The target is an antibiotic biosynthesis monooxygenase from Gammaproteobacteria, with this sequence: MAKVVLKGHIIIPKTNRQVILDELKKHIDLTRQESGCLIFQITQDNSDADKFWVYEEFVNKEAFDLHQARVHLSDWGRVSCGVQRYYEPLIVVD

The starting design is a nanobody (VHH): EVQLVESGGGLVQPGGSLTLSCAASGFTFSSSIMAWYRQAPGKKRELVAAITKSGYMLYMDSVKGRFTISRDNAKNSVYLQMNSLRAEDTAVYYCARFEVGRGPSFSWGQGTLVTVSS

Here is the predicted structure of the unmutated complex.
Amino acid sequence: MAKVVLKGHIIIPKTNRQVILDELKKHIDLTRQESGCLIFQITQDNSDADKFWVYEEFVNKEAFDLHQARVHLSDWGRVSCGVQRYYEPLIVVD
Amino acid sequence: EVQLVESGGGLVQPGGSLTLSCAASGFTFSSSIMAWYRQAPGKKRELVAAITKSGYMLYMDSVKGRFTISRDNAKNSVYLQMNSLRAEDTAVYYCARFEVGRGPSFSWGQGTLVTVSS
Repeated sequence: MAKVVLKGHIIIPKTNRQVILDELKKHIDLTRQESGCLIFQITQDNSDADKFWVYEEFVNKEAFDLHQARVHLSDWGRVSCGVQRYYEPLIVVD
Repeated sequence: EVQLVESGGGLVQPGGSLTLSCAASGFTFSSSIMAWYRQAPGKKRELVAAITKSGYMLYMDSVKGRFTISRDNAKNSVYLQMNSLRAEDTAVYYCARFEVGRGPSFSWGQGTLVTVSS
């Protein structure tokens, strides 16, 4: 089963930012509890306060798809609709 | 046309058990992620459990050890075995299909009511 990697960055708008960041903390905790999550890192850029770097690893594509299903209707999914996402294509590591 | 039909809901006492079933049609069931969600009065719809085509499973902490999701690809059915039921499990339970192909989306059933009450 091939590991998958998602990486890139997101832009969290100033509007509603604190609500989004509070929910982001919960989102990170919940994601790390998924048995298929290997790495889940979201780190604010040193120079751009709006920009957060994203690096995620999952044991396989099915684990990643389950993660996406959970996120789609999660509290994070609802409050982050204004967040712009800039990801590289999903990387499959064989 | 995607159809998801839930059954098995009802009134049960705390500590009791109930099995929910979902019959699916109108899509390739064996390649889909299937899930159970629930919505309690005045609350948002939340994930309970999900299962992939290969049987890989995800449970929310609130139900781990008490609920079991399973699927039967020959019958195009997904199940939720609920044990040690609590009052806070009272909700409408929805069967869902999650599709990631050309963009993530859910298809939903009509729901089945589970009431846990003395």

Residues are numbered sequentially along each chain, not by an antibody scheme. All structures and binding effects here are computed, and none is measured.

The nanobody sits mainly on the target's helical stretch from Glu62 to Asp75. In its CDR2, Thr52 and Ser54 hydrogen-bond to target Glu62, while Tyr56 and Leu58 cover target Leu66 and reach the neighbouring Glu34 to Gly36 loop. Ile33 of CDR1 rests against target Asp65. In CDR3, Phe98, Val100, Pro104 and Phe106 lie along the target from Asp65 to Leu73. The framework also takes part: Tyr37 and Trp108 meet target Leu73, Leu47 and Met60 meet Arg70, and Lys44 forms a salt bridge with Asp75.

## Mutant 1: I33P

I33P, in CDR1, is predicted to improve binding. Isoleucine lies against target Asp65, whereas proline only grazes Leu66. Binder Ala50 now reaches target Leu66 and binder Tyr56 gains Asn60 and Glu62, although Tyr37 and Tyr56 lose hydrogen bonds to the target backbone. The compact ring may let CDR2 settle closer. This mutant becomes the working design.

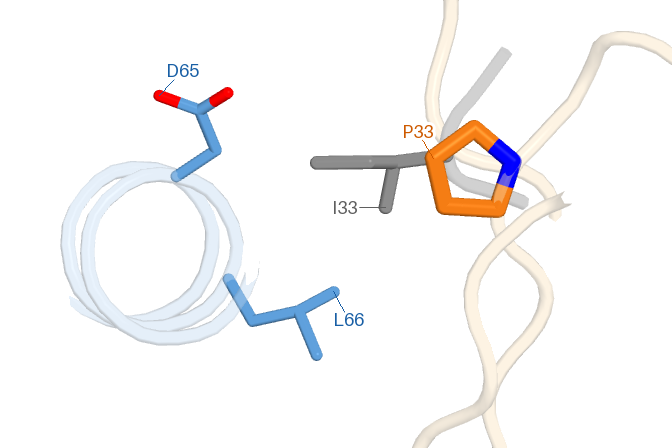
I33P beside target Asp65 and Leu66, with the old side chain gray, the new one orange and target residues blue. Throughout, dashed lines are the polar contacts of just the one model drawn; a bond that most other predictions lack is treated as absent in the text.

## Mutant 2: M57P

M57P, in CDR2, is predicted to weaken binding greatly. Methionine only brushes target Ser35, yet the mutant cannot be placed reliably on the target. Proline removes a backbone NH and restricts the chain, so it may distort the segment carrying binder Tyr56 and Leu58. Met57 stays.

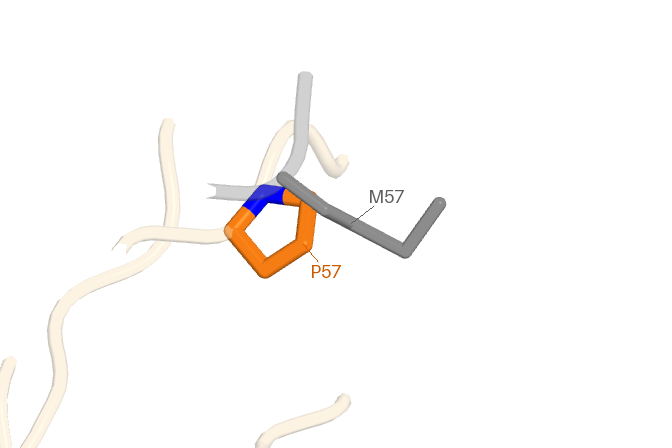
M57P, with no target residue near enough to be drawn.

## Mutant 3: F106L

With F106L in CDR3, predicted binding is sharply reduced. Phenylalanine covers target Ala69 and Leu73, and no dependable complex emerges with leucine. Since leucine is also hydrophobic, the site probably needs the breadth or reach of an aromatic ring.

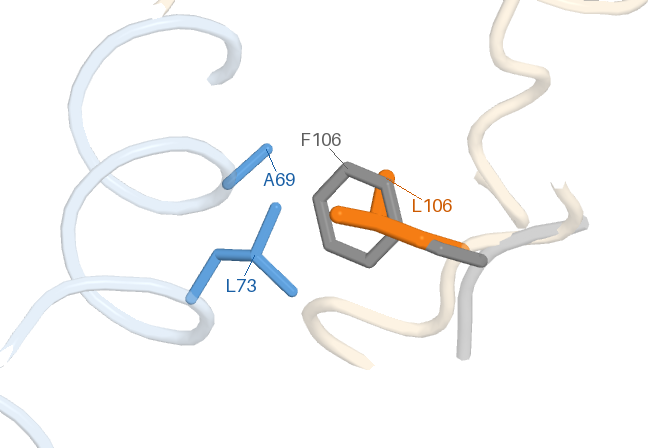
F106L overlaid on the earlier pose, with target Ala69 and Leu73.

## Mutant 4: S54K

The CDR2 mutation S54K is predicted to be highly damaging. Serine hydrogen-bonds to target Glu62. Lysine could in principle pair with that carboxylate, but the mutant's placement is uncertain. A short, well-positioned donor seems to suit this spot better than a long, flexible cation.

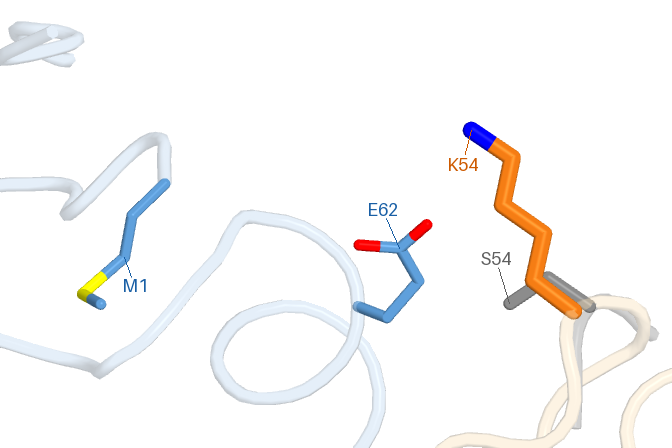
S54K with target Met1 and Glu62.

## Mutant 5: T52H+S54H

T52H+S54H is predicted to impair binding severely. Both CDR2 hydroxyls hydrogen-bond to target Glu62, and the histidines touch it without those bonds. His52 bonds to target Asp65 instead, while binder Tyr56 loses Asn60 and Leu66, and binder Tyr59 loses its backbone pairing with target Ser35. The larger rings may unseat CDR2, though their effects cannot be separated.

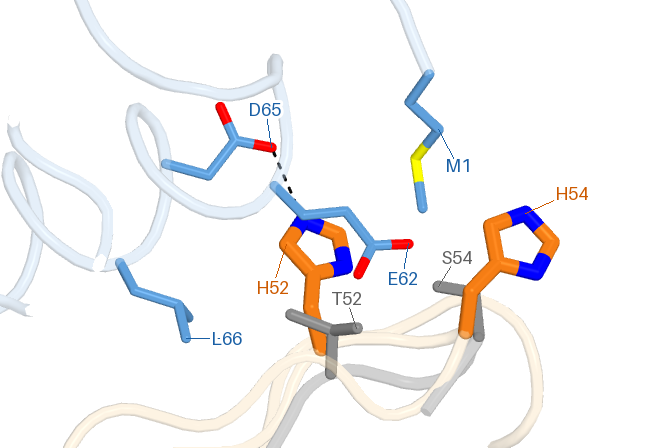
T52H+S54H with target Met1, Glu62, Asp65 and Leu66.

## Mutant 6: T52N+P104L

Predicted binding is greatly reduced by T52N+P104L. In the working design, Thr52 of CDR2 bonds to target Glu62 and touches Leu66, and Pro104 of CDR3 leans on target His72. The mutant has no trustworthy binding geometry. Altered hydrogen bonding, a looser CDR3 or both could be responsible.

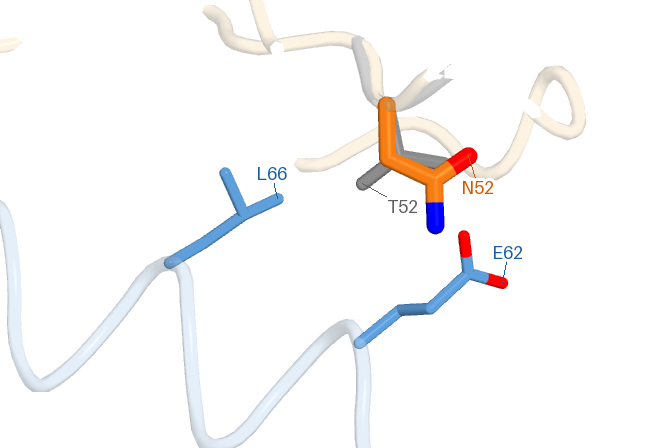
T52N overlaid on the earlier pose, with target Glu62 and Leu66.

## Mutant 7: A50P+Y56P

A50P+Y56P, both in CDR2, is predicted to be very damaging. Ala50 touches target Leu66, and Tyr56 spreads over Val59, Asn60, Glu62, Ala63 and Leu66. The mutant finds no convincing position. It lacks the broad tyrosine ring and may have a strained backbone, but neither proline can be blamed alone.

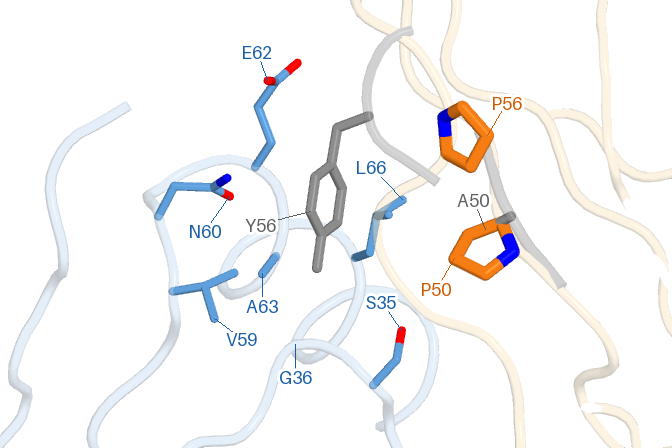
A50P+Y56P overlaid on the earlier pose, with target residues including Val59, Asn60, Glu62, Ala63 and Leu66.

## Mutant 8: F98K

F98K, in CDR3, is predicted to weaken binding markedly. Phenylalanine sits on the nonpolar side chains of target Leu66 and Ala69. The lysine mutant cannot be modelled in place with confidence, plausibly because it trades that packing for a charge that is costly to bury.

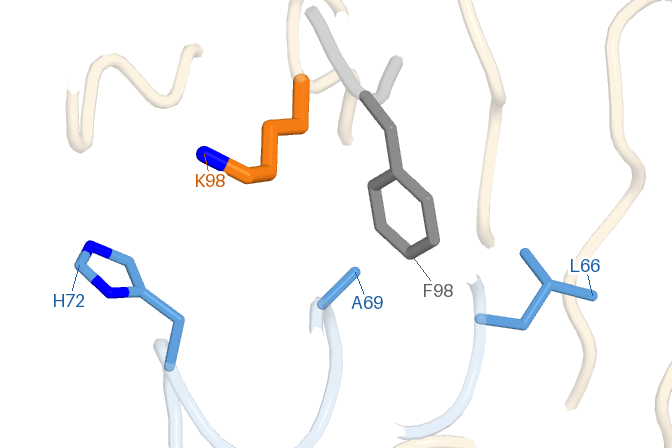
F98K with target Leu66, Ala69 and His72.

## Mutant 9: T52L

T52L is predicted to impair binding heavily. Threonine offers target Glu62 a hydrogen bond while touching Leu66, and with leucine the complex is poorly defined. Leucine might seem a match for Leu66, but it is bulkier and has no hydroxyl, and either difference could matter beside the carboxylate.

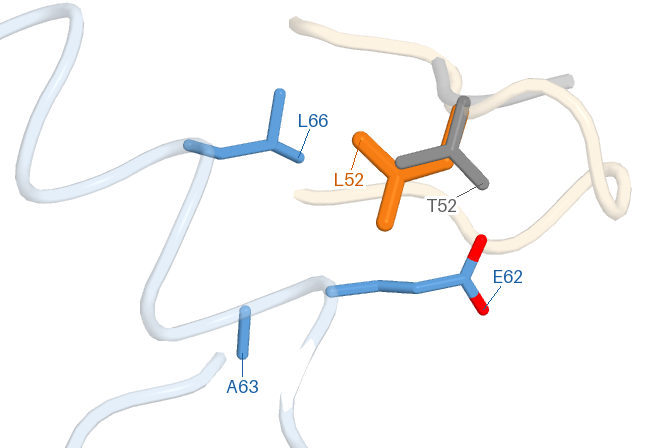
T52L overlaid on the earlier pose, with target Glu62, Ala63 and Leu66.

## Mutant 10: Y59T

With Y59T, at the end of CDR2, predicted binding is much reduced. Tyr59 bonds to target Ser35 through its backbone, while threonine makes no lasting contact. The nanobody shifts, its Tyr56 losing target Val59 and Asn60 and its Met60 losing Leu30, despite gains elsewhere. The tyrosine side chain may help hold the backbone in position for pairing.

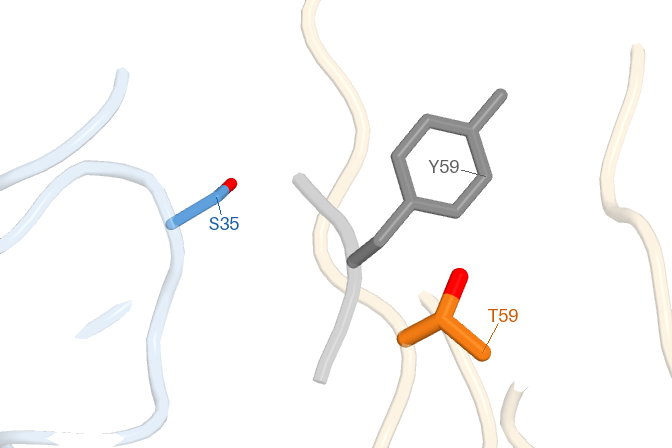
Y59T with target Ser35.

## Mutant 11: Y56D

Y56D is predicted to be severely damaging. The tyrosine covers a patch running from target Val59 to Leu66, and the aspartate mutant yields no reliable arrangement. Aspartate is probably too small for that surface, and its charge may be repelled by target Glu62.

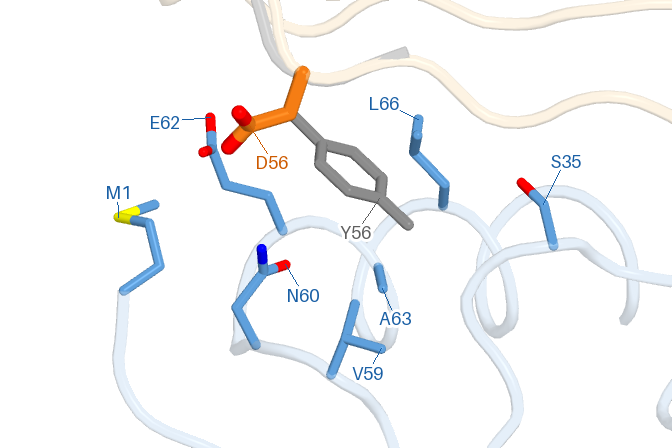
Y56D overlaid on the earlier pose, with target residues including Val59, Asn60, Glu62, Ala63 and Leu66.

## Mutant 12: L58H

L58H, in CDR2, is predicted to weaken binding substantially. Leucine makes a hydrophobic contact with target Leu66, and where the histidine mutant would sit is unclear. A polar ring is likely a poor partner for that aliphatic side chain.

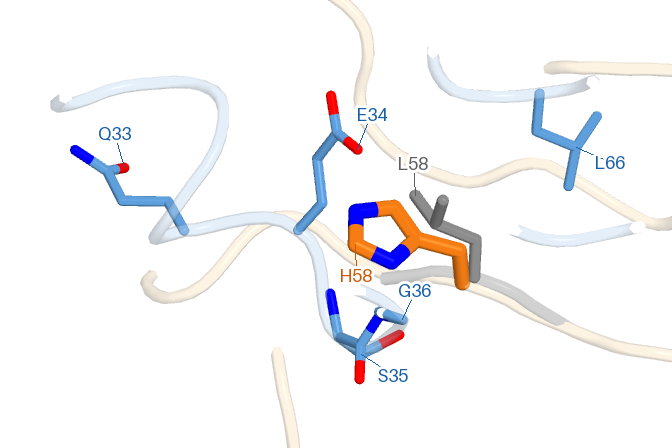
L58H overlaid on the earlier pose, with target Gln33 to Gly36 and Leu66.

## Mutant 13: M57Y

M57Y is predicted to impair binding greatly. Where methionine hardly meets target Ser35, tyrosine rests against it and pairs with its backbone. However, the nanobody moves, and framework Tyr37, Lys44 and Leu47 lose target Leu73, Asp75 and Arg70, respectively. The local gain appears to cost more along the helical stretch than it earns at the loop.

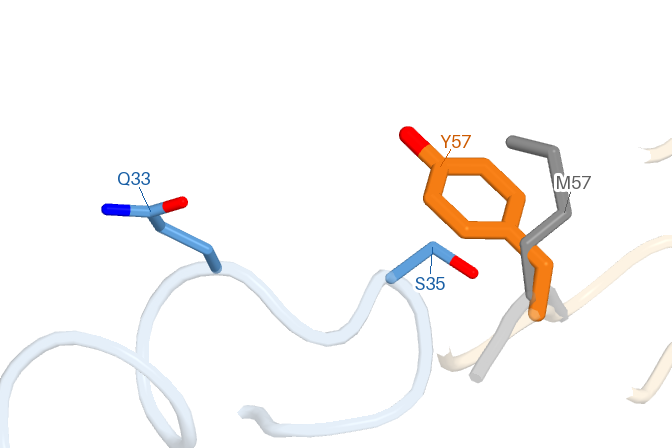
M57Y with target Gln33 and Ser35, the earlier binder overlaid on the new pose.

## Mutant 14: F106K

Predicted binding is strongly reduced by F106K. The ring covering target Ala69 and Leu73 gives way to a flexible, charged chain, and no credible complex results. As with F106L, losing the aromatic surface is a likely cause. The working design still carries only I33P.

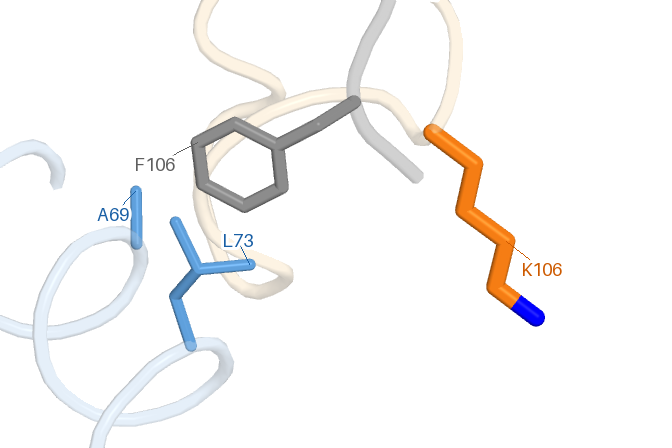
F106K overlaid on the earlier pose, with target Ala69 and Leu73.

## Mutant 15: T52S

T52S is predicted to strengthen binding. Serine keeps the hydrogen bond and packing with target Glu62 but gives up threonine's contact with Leu66. No new contact explains the gain, though removing the methyl group may ease crowding around the hydroxyl. T52S joins the working design.

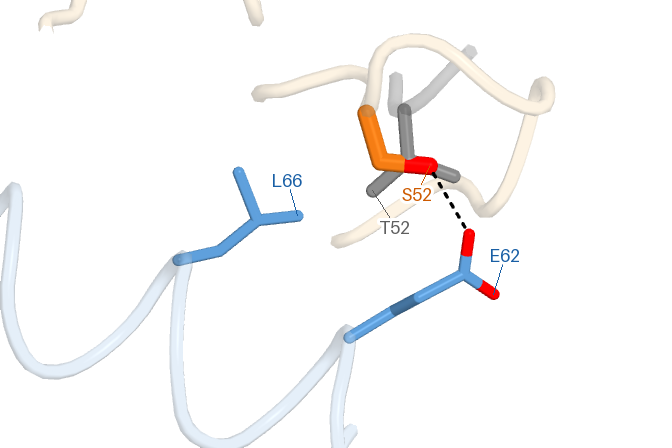
T52S with target Glu62 and Leu66.

## Mutant 16: V100L+F106Y

V100L+F106Y, both in CDR3, is predicted to be advantageous. Val100 has no persistent target contact in the working design, whereas the longer leucine reaches target His72, which binder Pro104 releases. Tyr106 keeps phenylalanine's contact with target Leu73. Added reach with a preserved ring may explain the result, but neither mutation is tested alone. Both are carried forward.

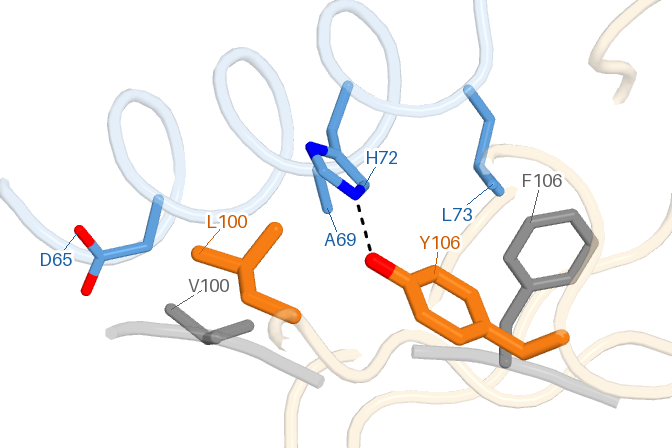
V100L+F106Y with target Asp65, Ala69, His72 and Leu73.

## Mutant 17: L58N

L58N is predicted to weaken binding sharply. Leucine now touches target Glu34 and Leu66; asparagine keeps Glu34 and bonds to the Ser35 backbone, but leaves Leu66. Binder Tyr59 also loses its backbone pairing with Ser35, and binder Tyr56 loses Asn60 and Glu62. Together with L58H, this suggests that polar groups cannot replace hydrophobic packing here. Leu58 stays.

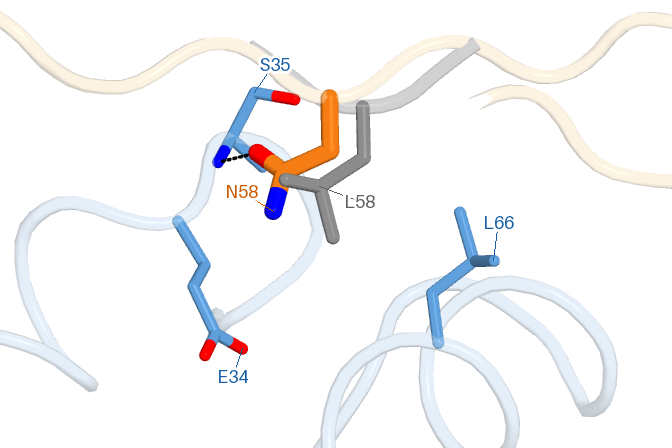
L58N with target Glu34, Ser35 and Leu66.

## Mutant 18: Y106T

With Y106T, predicted binding is greatly reduced. Tyrosine lies against target Leu73, whereas threonine holds no stable contact with the target. It is probably too short, which fits the apparent preference for a large ring at this position. Tyr106 stays.

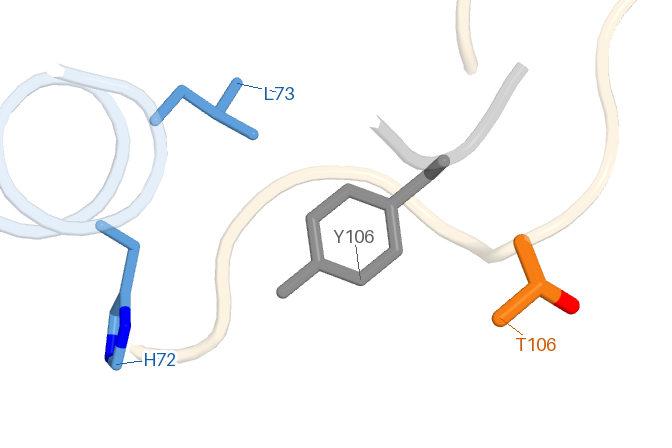
Y106T with target His72 and Leu73.

## The resulting design and what the target favors

The best design is I33P+T52S+V100L+F106Y, whose predicted binding is greatly improved over the start, with a confidently modelled interface. Its sequence is: EVQLVESGGGLVQPGGSLTLSCAASGFTFSSSPMAWYRQAPGKKRELVAAISKSGYMLYMDSVKGRFTISRDNAKNSVYLQMNSLRAEDTAVYYCARFELGRGPSYSWGQGTLVTVSS

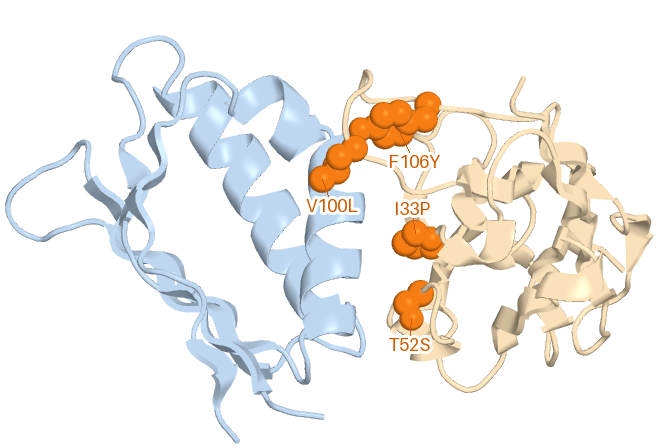
The final complex, with the target pale blue, the binder pale orange and side chains that differ from the start as orange spheres.

The predictions favor a binder whose CDR2 grips both the target's helical surface and the adjacent loop. Target Glu62 is best served by small hydroxyl side chains at binder positions 52 and 54, with serine the best tried at each. Target Leu66 calls for nonpolar cover, supplied by binder Ala50, Leu58 and the rings of Tyr56 and Phe98. Along the loop, the backbones of binder Tyr59 and Asp61 pair with target Ser35 and Gln33. Met57 and Tyr59 are worth keeping even though their side chains show little direct contact, and in CDR1 proline is favored over isoleucine at 33.

Further along the target, the predictions favor an aromatic residue at binder position 106 against Leu73. Leu100 against target His72 is supported in combination with Tyr106. The framework contacts of Leu47 with target Arg70 and Lys44 with Asp75 persist, though neither is mutated directly.

The predictions argue against bulky replacements at binder positions 52 and 54, charges at 56, 98 and 106, polar residues at 58, and proline at 57 or at 50 and 56 together. They also caution against accepting a new hydrogen bond when it comes at the expense of established contacts elsewhere in the interface.